The target is the receiver domain of a CheY-like response regulator from Methanomicrobiales, and the binder is a nanobody.

Target sequence: MSGILVVDDKPAHRDQIAEILTNAGYLVTGKASSGAEAITMFHQMEPDLVTLDLIMPDMNGMDLLRIMKGTSPMVSFLICTSICHEMIADLAKRSGADALFHKPISDSSLLAAVSKILGAPHQEKEA

Starting nanobody: DVQLVESGGGLVQPGGSLRLSCAASESSSSILKVAWYRQGPGEQRELVAVINRWGITEYADSVKGRFTISRDNAKNMVYLLMSNLRPEDTAVYYCNRNRHSPWGQGTQVTVSS

Folding the sequences together gives this model.
């Protein structure tokens, strides 16, 4: 079963993303509030998809992306950010993000991106 | 779930080249992120190369500089060009979207001295 790690330092945003995903039937294996916590959970939980915000209190989200991708290239990374700048979108692509979308998060746009990456959630429950 | 089909394997001499192909079993399915893996005799399956939807690639250290993963969006195909092949590259090669997707039969590559 594919697991999702949600990384966002704002509890309301982190919980919103996790709720959208779990209500749709995806498995959220962890929620991290900082880059350091995300790295720890990433190694412990071995998720298949990470959603992450670029702005965090302890590190740049692009650096976090590079760290996690460097050790696990097959994991998919979905950037969720308030930053609306073409240079940031291009940098995320070059850093290995698999998708990028802007806050505020809509249920439909998040689920569309996740389903394109992981496929439909109900099929992952079958033995 | 979408299954990917491997082809293009064969017998080749050391130093030779082969190009493997990876095709989706259903043409309407998007191939967003694909990896090539290989499994040698008595070995665990290991990651070889990855390409994402925008063409960003990563390679295992053991193949860096010799293998090239690429994609052709018009044909919905992913390729692995293997150059300067060595006997240790002998394996069944698989492509897959993620570790939880069904594995194909793979394609055998044999590099004989």
């Amino acid at each position: 079963m594919s697991g999702i790690l949600v990384v966002d330092d704002k509890p309301a945003h982190r919980d919103q993303i996790a709720e959208i995903l779990t209500n749709a039937g995806y498995l959220v294996t962890g929620k991290a509030s900082s880059g350091a916590e995300a790295i720890t959970m990433f190694h412990q939980m071995e998720p298949d998809l990470v959603t992450l915000d670029l702005i965090m209190p302890d590190m740049n989200g692009m650096d976090l992306l590079r760290i996690m991708k460097g050790t696990s290239p097959m994991v998919s990374f979905l950037i969720c950010t308030s930053i609306c700048h073409e240079m940031i979108a291009d940098l995320a692509k070059r850093s290995g993000a698999d998708a990028l979308f802007h806050k505020p998060i809509s249920d439909s746009s998040l689920l569309a991106a996740v389903s394109k990456i992981l496929g439909a959630p109900h099929q992952e429950k079958e033995a | 779930d979408v299954q990917l089909v491997e082809s293009g394997g064969g017998l080749v001499q050391p130093g030779g080249s082969l190009r493997l192909s990876c095709a989706a079993s259903e043409s309407s399915s998007s191939i967003l992120k694909v990896a090539w893996y290989r499994q040698g005799p008595g070995e665990q399956r290991e990651l070889v190369a990855v390409i994402n939807r925008w063409g960003i690639t990563e390679y295992a250290d053991s193949v860096k500089g010799r293998f090239t993963i690429s994609r052709d969006n018009a044909k919905n195909m992913v390729y692995l060009l293997m150059s300067n092949l060595r006997p240790e590259d002998t394996a069944v090669y698989y492509c897959n979207r993620n570790r939880h997707s069904p594995w194909g039969q793979g394609t055998q590559v044999t590099v004989s001295s």

The site spans helix, strand and loop residues, including the target's Asp48, Pro73, Met74, Asp98 and Lys116. Numbering is sequential along each chain, without an antibody scheme. All structures and changes in binding come from computation, not experiment. Each round alters the parent sequence, the best design so far. Substituted residues are always the nanobody's, and their contact partners the target's.

Round 1 combines Ser28→Leu, Trp54→Phe and Asn98→Arg. Ser28 has no steady contact, Trp54 rests on target Lys93, Ala97 and Asp98, and Asn98 grazes Ser2, Met74 and Ile117. Predicted affinity falls sharply. No reliable pose emerges, so the cause is unclear.

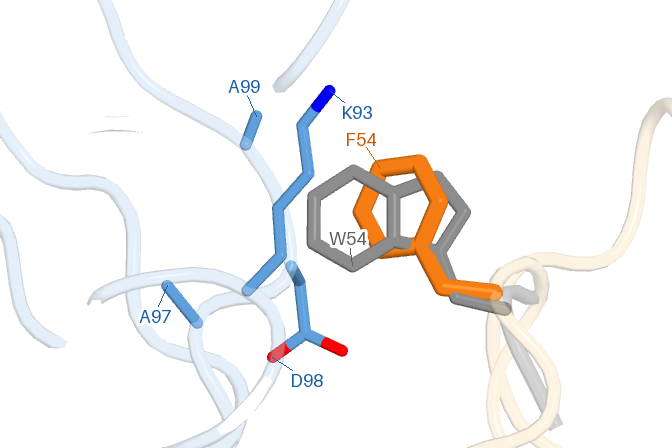
Trp54→Phe near target Lys93, Ala97 and Asp98, with the old side chain gray, the new one orange and the target blue. Throughout, dashed lines are the polar contacts of just the one model drawn; the discussion ignores those that don't recur across predictions.

Round 2 tries Ala35→Arg, Val50→Thr, Arg97→Gly and Arg99→Leu. Ala35 and Val50 contact Met74, Arg97 brushes Ile117, and Arg99 forms salt bridges with Glu46 and Asp48. The predicted loss is large and the pose uncertain. Leucine cannot pair with those acids, which may contribute.

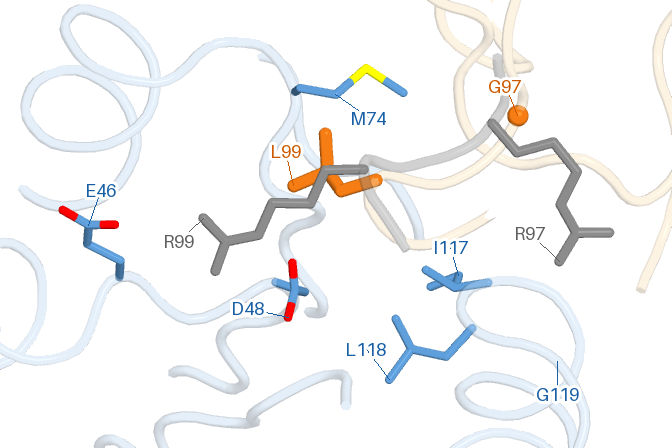
Arg99→Leu and Arg97→Gly, overlaid on the parent pose near target Glu46, Asp48 and Ile117.

Round 3 makes Leu32→Ile, Ile56→Val, Glu58→Lys and Asn98→Trp. Leu32 lies against Lys116 and Ile117, Glu58 pairs with Lys69, and the other two barely reach the target. This is a much poorer predicted binder, with no dependable pose. Lys58 might repel target Lys69.

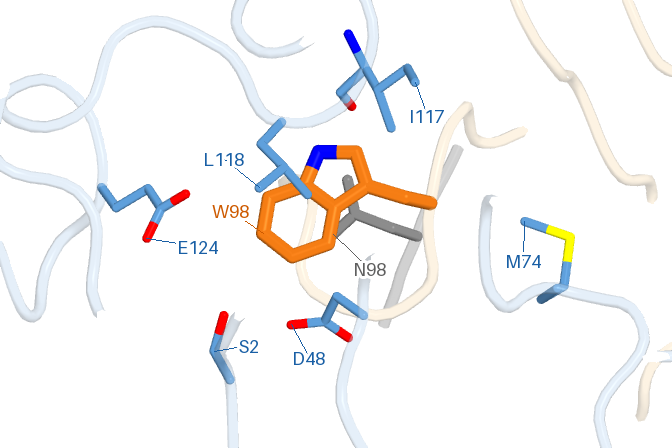
Asn98→Trp near target Ser2, Asp48 and Met74.

Round 4 brings Arg53→Tyr, Trp54→Leu, Asn96→Ala and Arg99→Gln. Arg53 skims Asp98 and Asn96 skims Met74, while Trp54 and Arg99 hold their packing and salt bridges. The variant comes out behind in the prediction. Its placement is uncertain, but losing the charge at 99 is again a plausible cost.

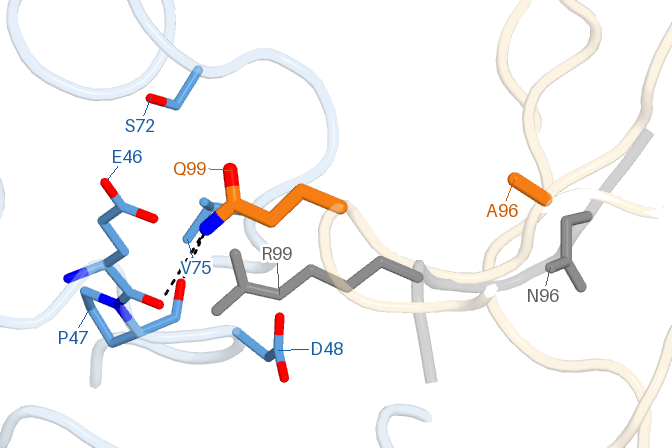
Arg99→Gln and Asn96→Ala near target Glu46, Asp48 and Val75.

In round 5, Arg53→Gln and Trp54→Phe alter the CDR2 loop beside target Asp98, and Ser101→Gly changes a residue without steady contacts. Predicted affinity is essentially unchanged, and the parent stays. Gln53 hydrogen-bonds to the Asp98 backbone and Phe54 still covers Lys93 and Asp98, suggesting that a smaller ring suffices.

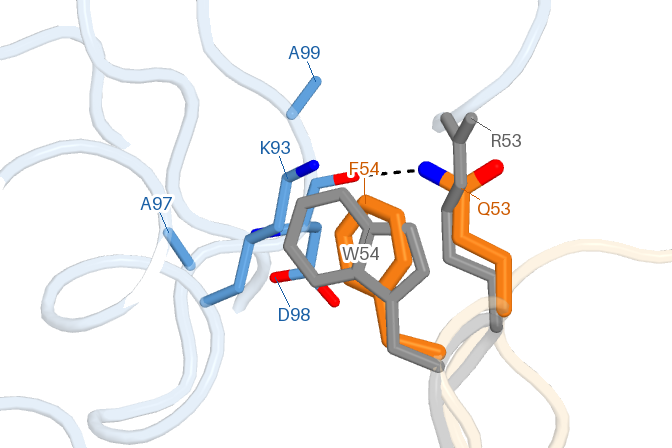
Trp54→Phe and Arg53→Gln near target Lys93 and Asp98.

Round 6 tests Val50→Leu, Arg53→Lys and Trp54→Leu. Val50 sits on Pro73 and Met74, Arg53 at the interface's edge, and Trp54 against Lys93. Predicted affinity is far lower, and no pose is trustworthy. Position 50 may lack room, or 54 may need a flat ring.

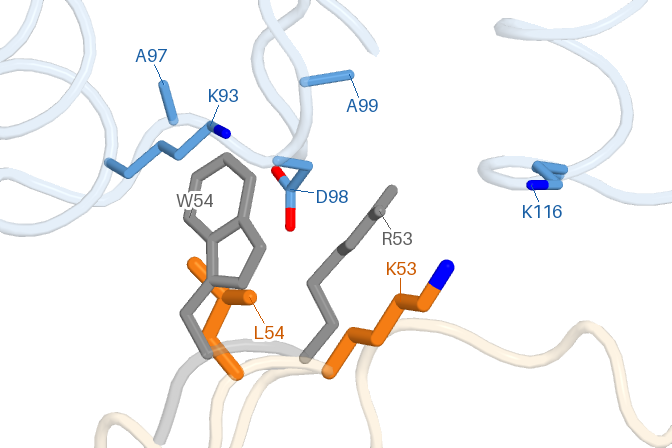
Trp54→Leu and Arg53→Lys near target Lys93, Asp98 and Lys116.

Round 7 introduces Leu32→Trp, Lys33→Trp and Arg97→Phe. Leu32 and Arg97 lie by Ile117, while Lys33 pairs with Asp98 and hydrogen-bonds to the backbone of Pro73 and Val75. A large predicted loss follows, without a credible pose. Tryptophan probably cannot replace the lysine's charged amine.

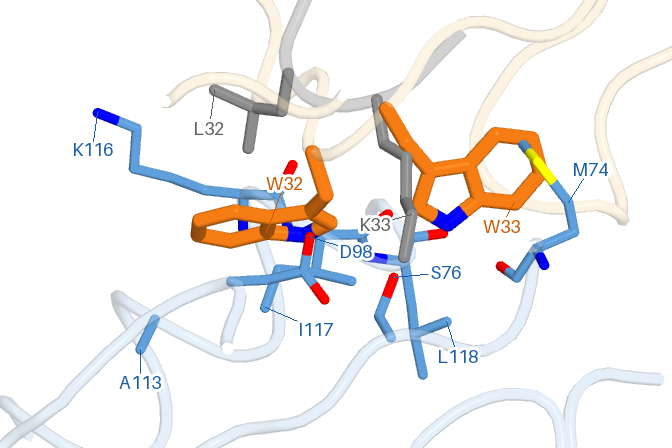
Lys33→Trp and Leu32→Trp, overlaid on the parent pose near target Met74, Asp98 and Ile117.

Round 8 applies Lys33→Pro, Arg53→Ser and Trp54→Phe, all at residues that reach target Asp98. The design comes out far behind in the prediction, its pose unresolved. Since Phe54 is tolerated in round 5, losing the polar bonds of Lys33 is a likelier cause.

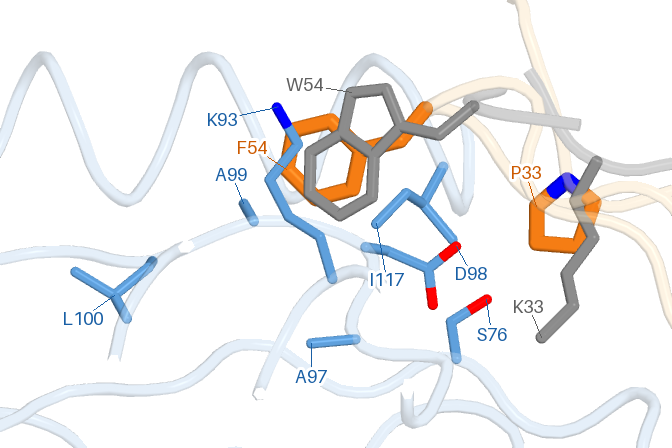
Lys33→Pro and Trp54→Phe near target Ser76, Lys93 and Asp98.

Round 9 combines Lys33→Ile, Val50→Ser, Asn52→Thr and Arg53→Pro. The first two old residues meet Met74, and the others graze Asp98. Predicted affinity drops steeply, leaving no convincing pose. The missing lysine is again a suspect, though proline could also distort CDR2.

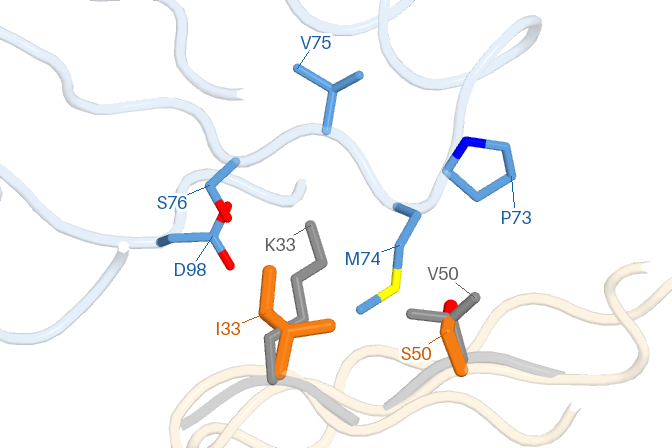
Lys33→Ile and Val50→Ser, overlaid on the parent pose near target Pro73, Met74 and Asp98.

Round 10 makes Ile31→Tyr, Ala35→Val and Ile56→Val. Ile31, in CDR1, has no steady partner, Ala35 touches Met74, and Ile56 skims Lys93, Arg94 and Gly96. The result is a better predicted binder and becomes the parent sequence. Tyr31 now packs against Lys116, Val35 keeps Met74, and Val56 stays peripheral. A ring lying along the lysine's hydrocarbon stem may help, although the three changes are not separated.

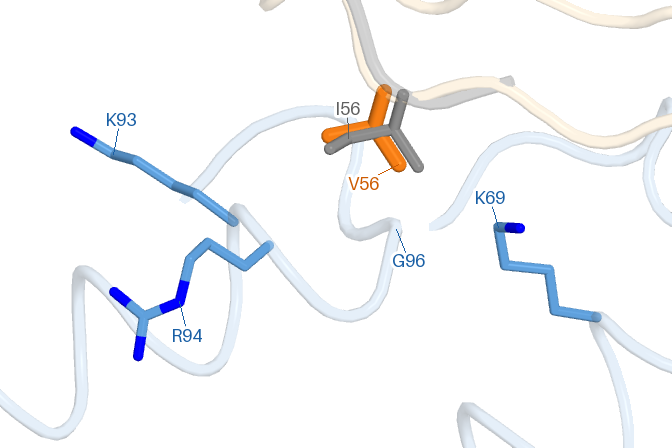
Ile56→Val near target Lys93, Arg94 and Gly96.

Round 11 tries Tyr31→Met, Leu32→Met and His100→Leu. Tyr31 rests on Lys116, Leu32 barely reaches it, and His100 contacts Met1 and Ser2 and hydrogen-bonds to Asp48. Predicted affinity falls. Met31 finds no steady partner, and Leu100 touches Ser2 and His122 but cannot bond to Asp48. Either lost contact could matter.

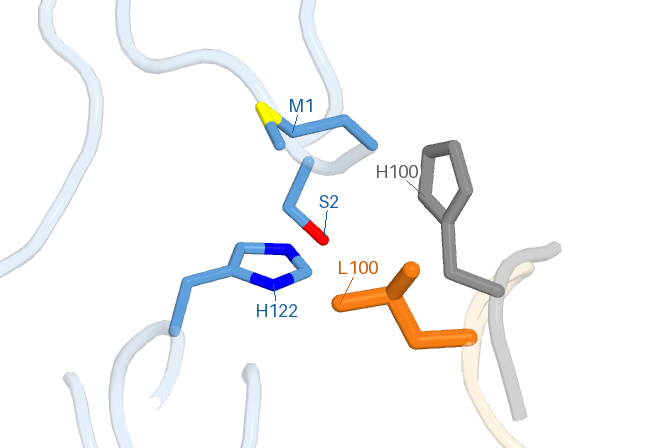
His100→Leu near target Met1, Ser2 and His122, with the parent overlaid on the new pose.

Round 12 brings Tyr31→Lys, Arg53→Lys, Trp54→Phe and Arg99→Ile. The old residues respectively cover Lys116, graze Asp98, cover Lys93, and engage Glu46 and Pro47. This is a poorer predicted binder. Lys53 and Phe54 touch Ala99, but Lys31 makes no steady contact, Ile99 only brushes Asp48, and the Glu58 salt bridge disappears. Weaker anchoring at several points is the likely reason.

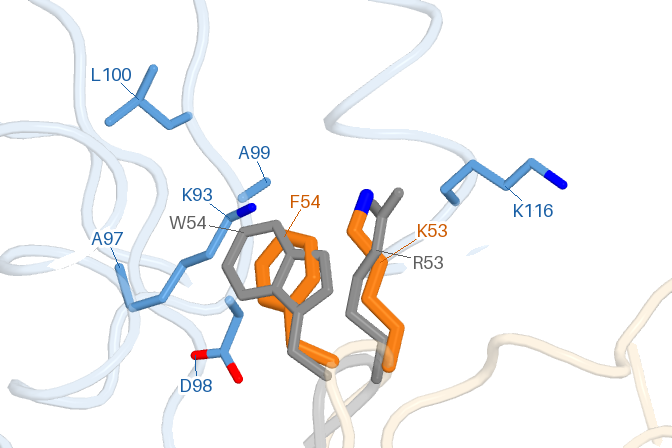
Trp54→Phe and Arg53→Lys near target Lys93, Asp98 and Ala99.

Round 13 tests Tyr31→His, Val50→Trp and Asn98→Gly, replacing residues that lie on Lys116, Pro73 and Asp48, respectively. The predicted loss is large, and the binder has no reliable placement. Tryptophan may fit poorly where valine meets Pro73.

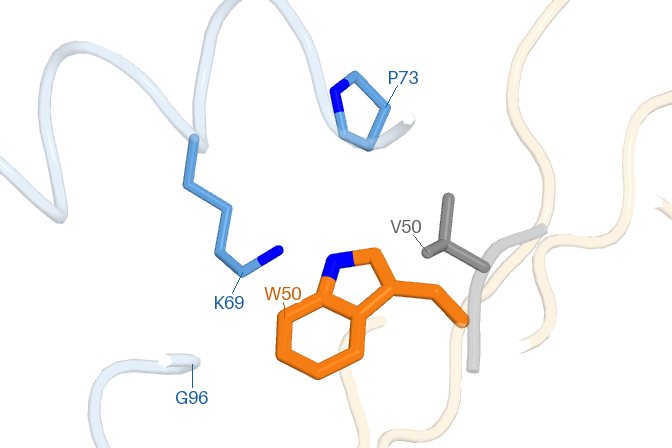
Val50→Trp near target Lys69, Pro73 and Gly96.

Round 14 introduces Trp54→Phe, Glu58→Asp and His100→Ser. Trp54 spans Lys93 and Ala97 to Ala99, Glu58 pairs with Lys69, and His100 bonds to Asp48. Predicted affinity rises, and all three are carried forward. Phe54 keeps Lys93 and Asp98, Asp58 keeps the salt bridge, Ser100 keeps the hydrogen bond, and the binder's Arg99 gains Met74. Smaller side chains with similar chemistry may seat better, but the contacts do not clearly explain the gain.

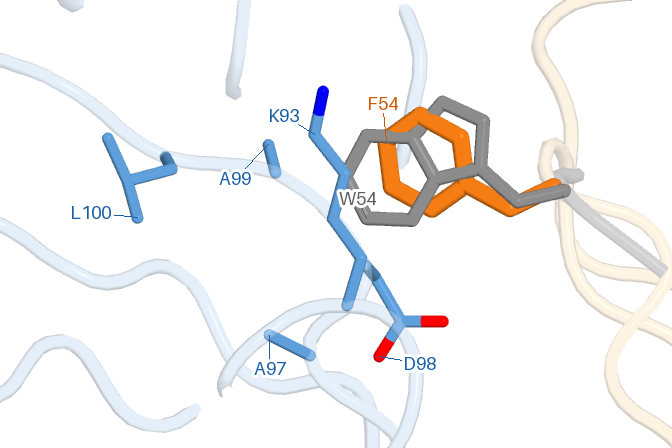
Trp54→Phe near target Lys93, Asp98 and Ala99.

Round 15 makes Ser28→Leu, Arg53→Ser, Thr57→Ile and Ser101→Gly. Arg53 now sits near the like-charged Lys116, and the others have no steady contacts. The variant comes out ahead in the prediction and becomes the parent sequence. Ser53 just brushes Asp98, and the other three still lack partners. Target Lys116 gains a salt bridge from the binder's Glu26 and a backbone hydrogen bond with Ser27, while Tyr31 reaches Ala99. Relieving charge repulsion may let CDR1 settle closer.

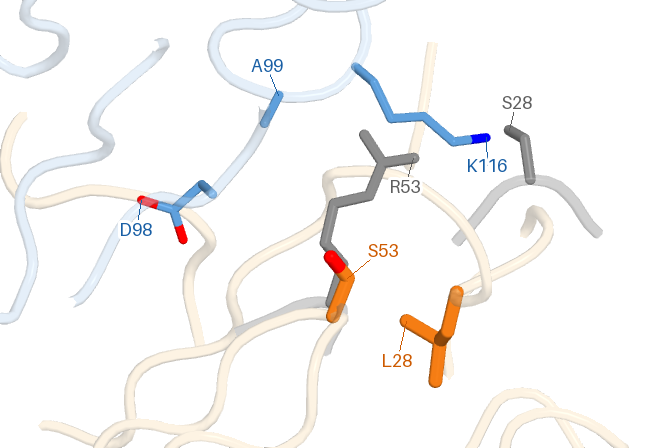
Arg53→Ser and Ser28→Leu near target Asp98, Ala99 and Lys116.

Round 16 combines Tyr31→Val, Asp58→Arg, Arg99→Gln and Ser100→Leu. Tyr31 lies among Ala99, Phe101, Ala113, Lys116 and Ile117, Asp58 pairs with Lys69, and Arg99 and Ser100 both bond to Asp48. Predicted affinity is much lower, with no dependable pose. Losing a ring, two charge pairs and a hydroxyl together probably costs too much.

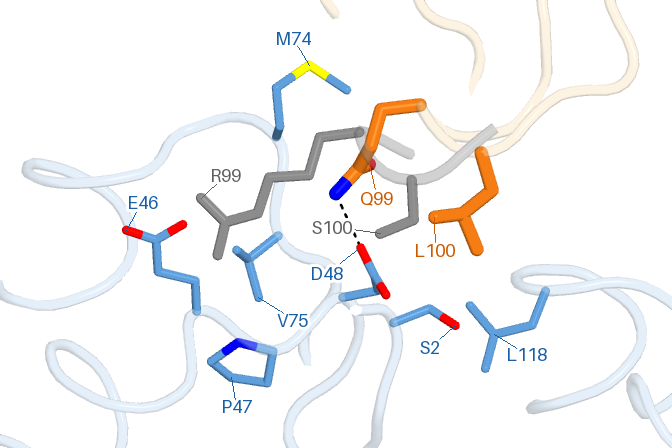
Arg99→Gln and Ser100→Leu near target Glu46, Asp48 and Met74.

The best design is the round 15 variant, which retains the substitutions from rounds 10 and 14. It is a far better predicted binder than the start, and its interface is modelled with confidence.

Final sequence: DVQLVESGGGLVQPGGSLRLSCAASESLSSYLKVVWYRQGPGEQRELVAVINSFGVIDYADSVKGRFTISRDNAKNMVYLLMSNLRPEDTAVYYCNRNRSGPWGQGTQVTVSS

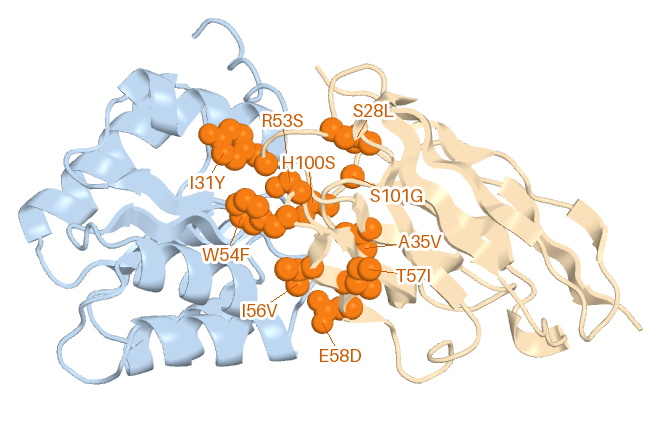
The final complex, with the target pale blue, the binder pale orange and the changed side chains as orange spheres.

For this target, the predictions favor complementary charges around a small hydrophobic patch. The binder's Lys33 meets Asp98 and nearby backbone, Arg99 meets Asp48, and acids at 58 and 26 meet Lys69 and Lys116. Tyrosine suits position 31, between target Ala99 and Ile117, and an aromatic ring suits 54, against Lys93. Compact valines at 35 and 50 cover Met74 and Pro73, while a hydrogen-bond donor at 100 serves Asp48.

The predictions argue against replacing the binder's Lys33, Val50, Asn98 or Arg99, placing a positive charge at 58 or keeping one at 53, and putting leucine at 54 or 100. Because every substitution comes with others, these preferences remain inferences.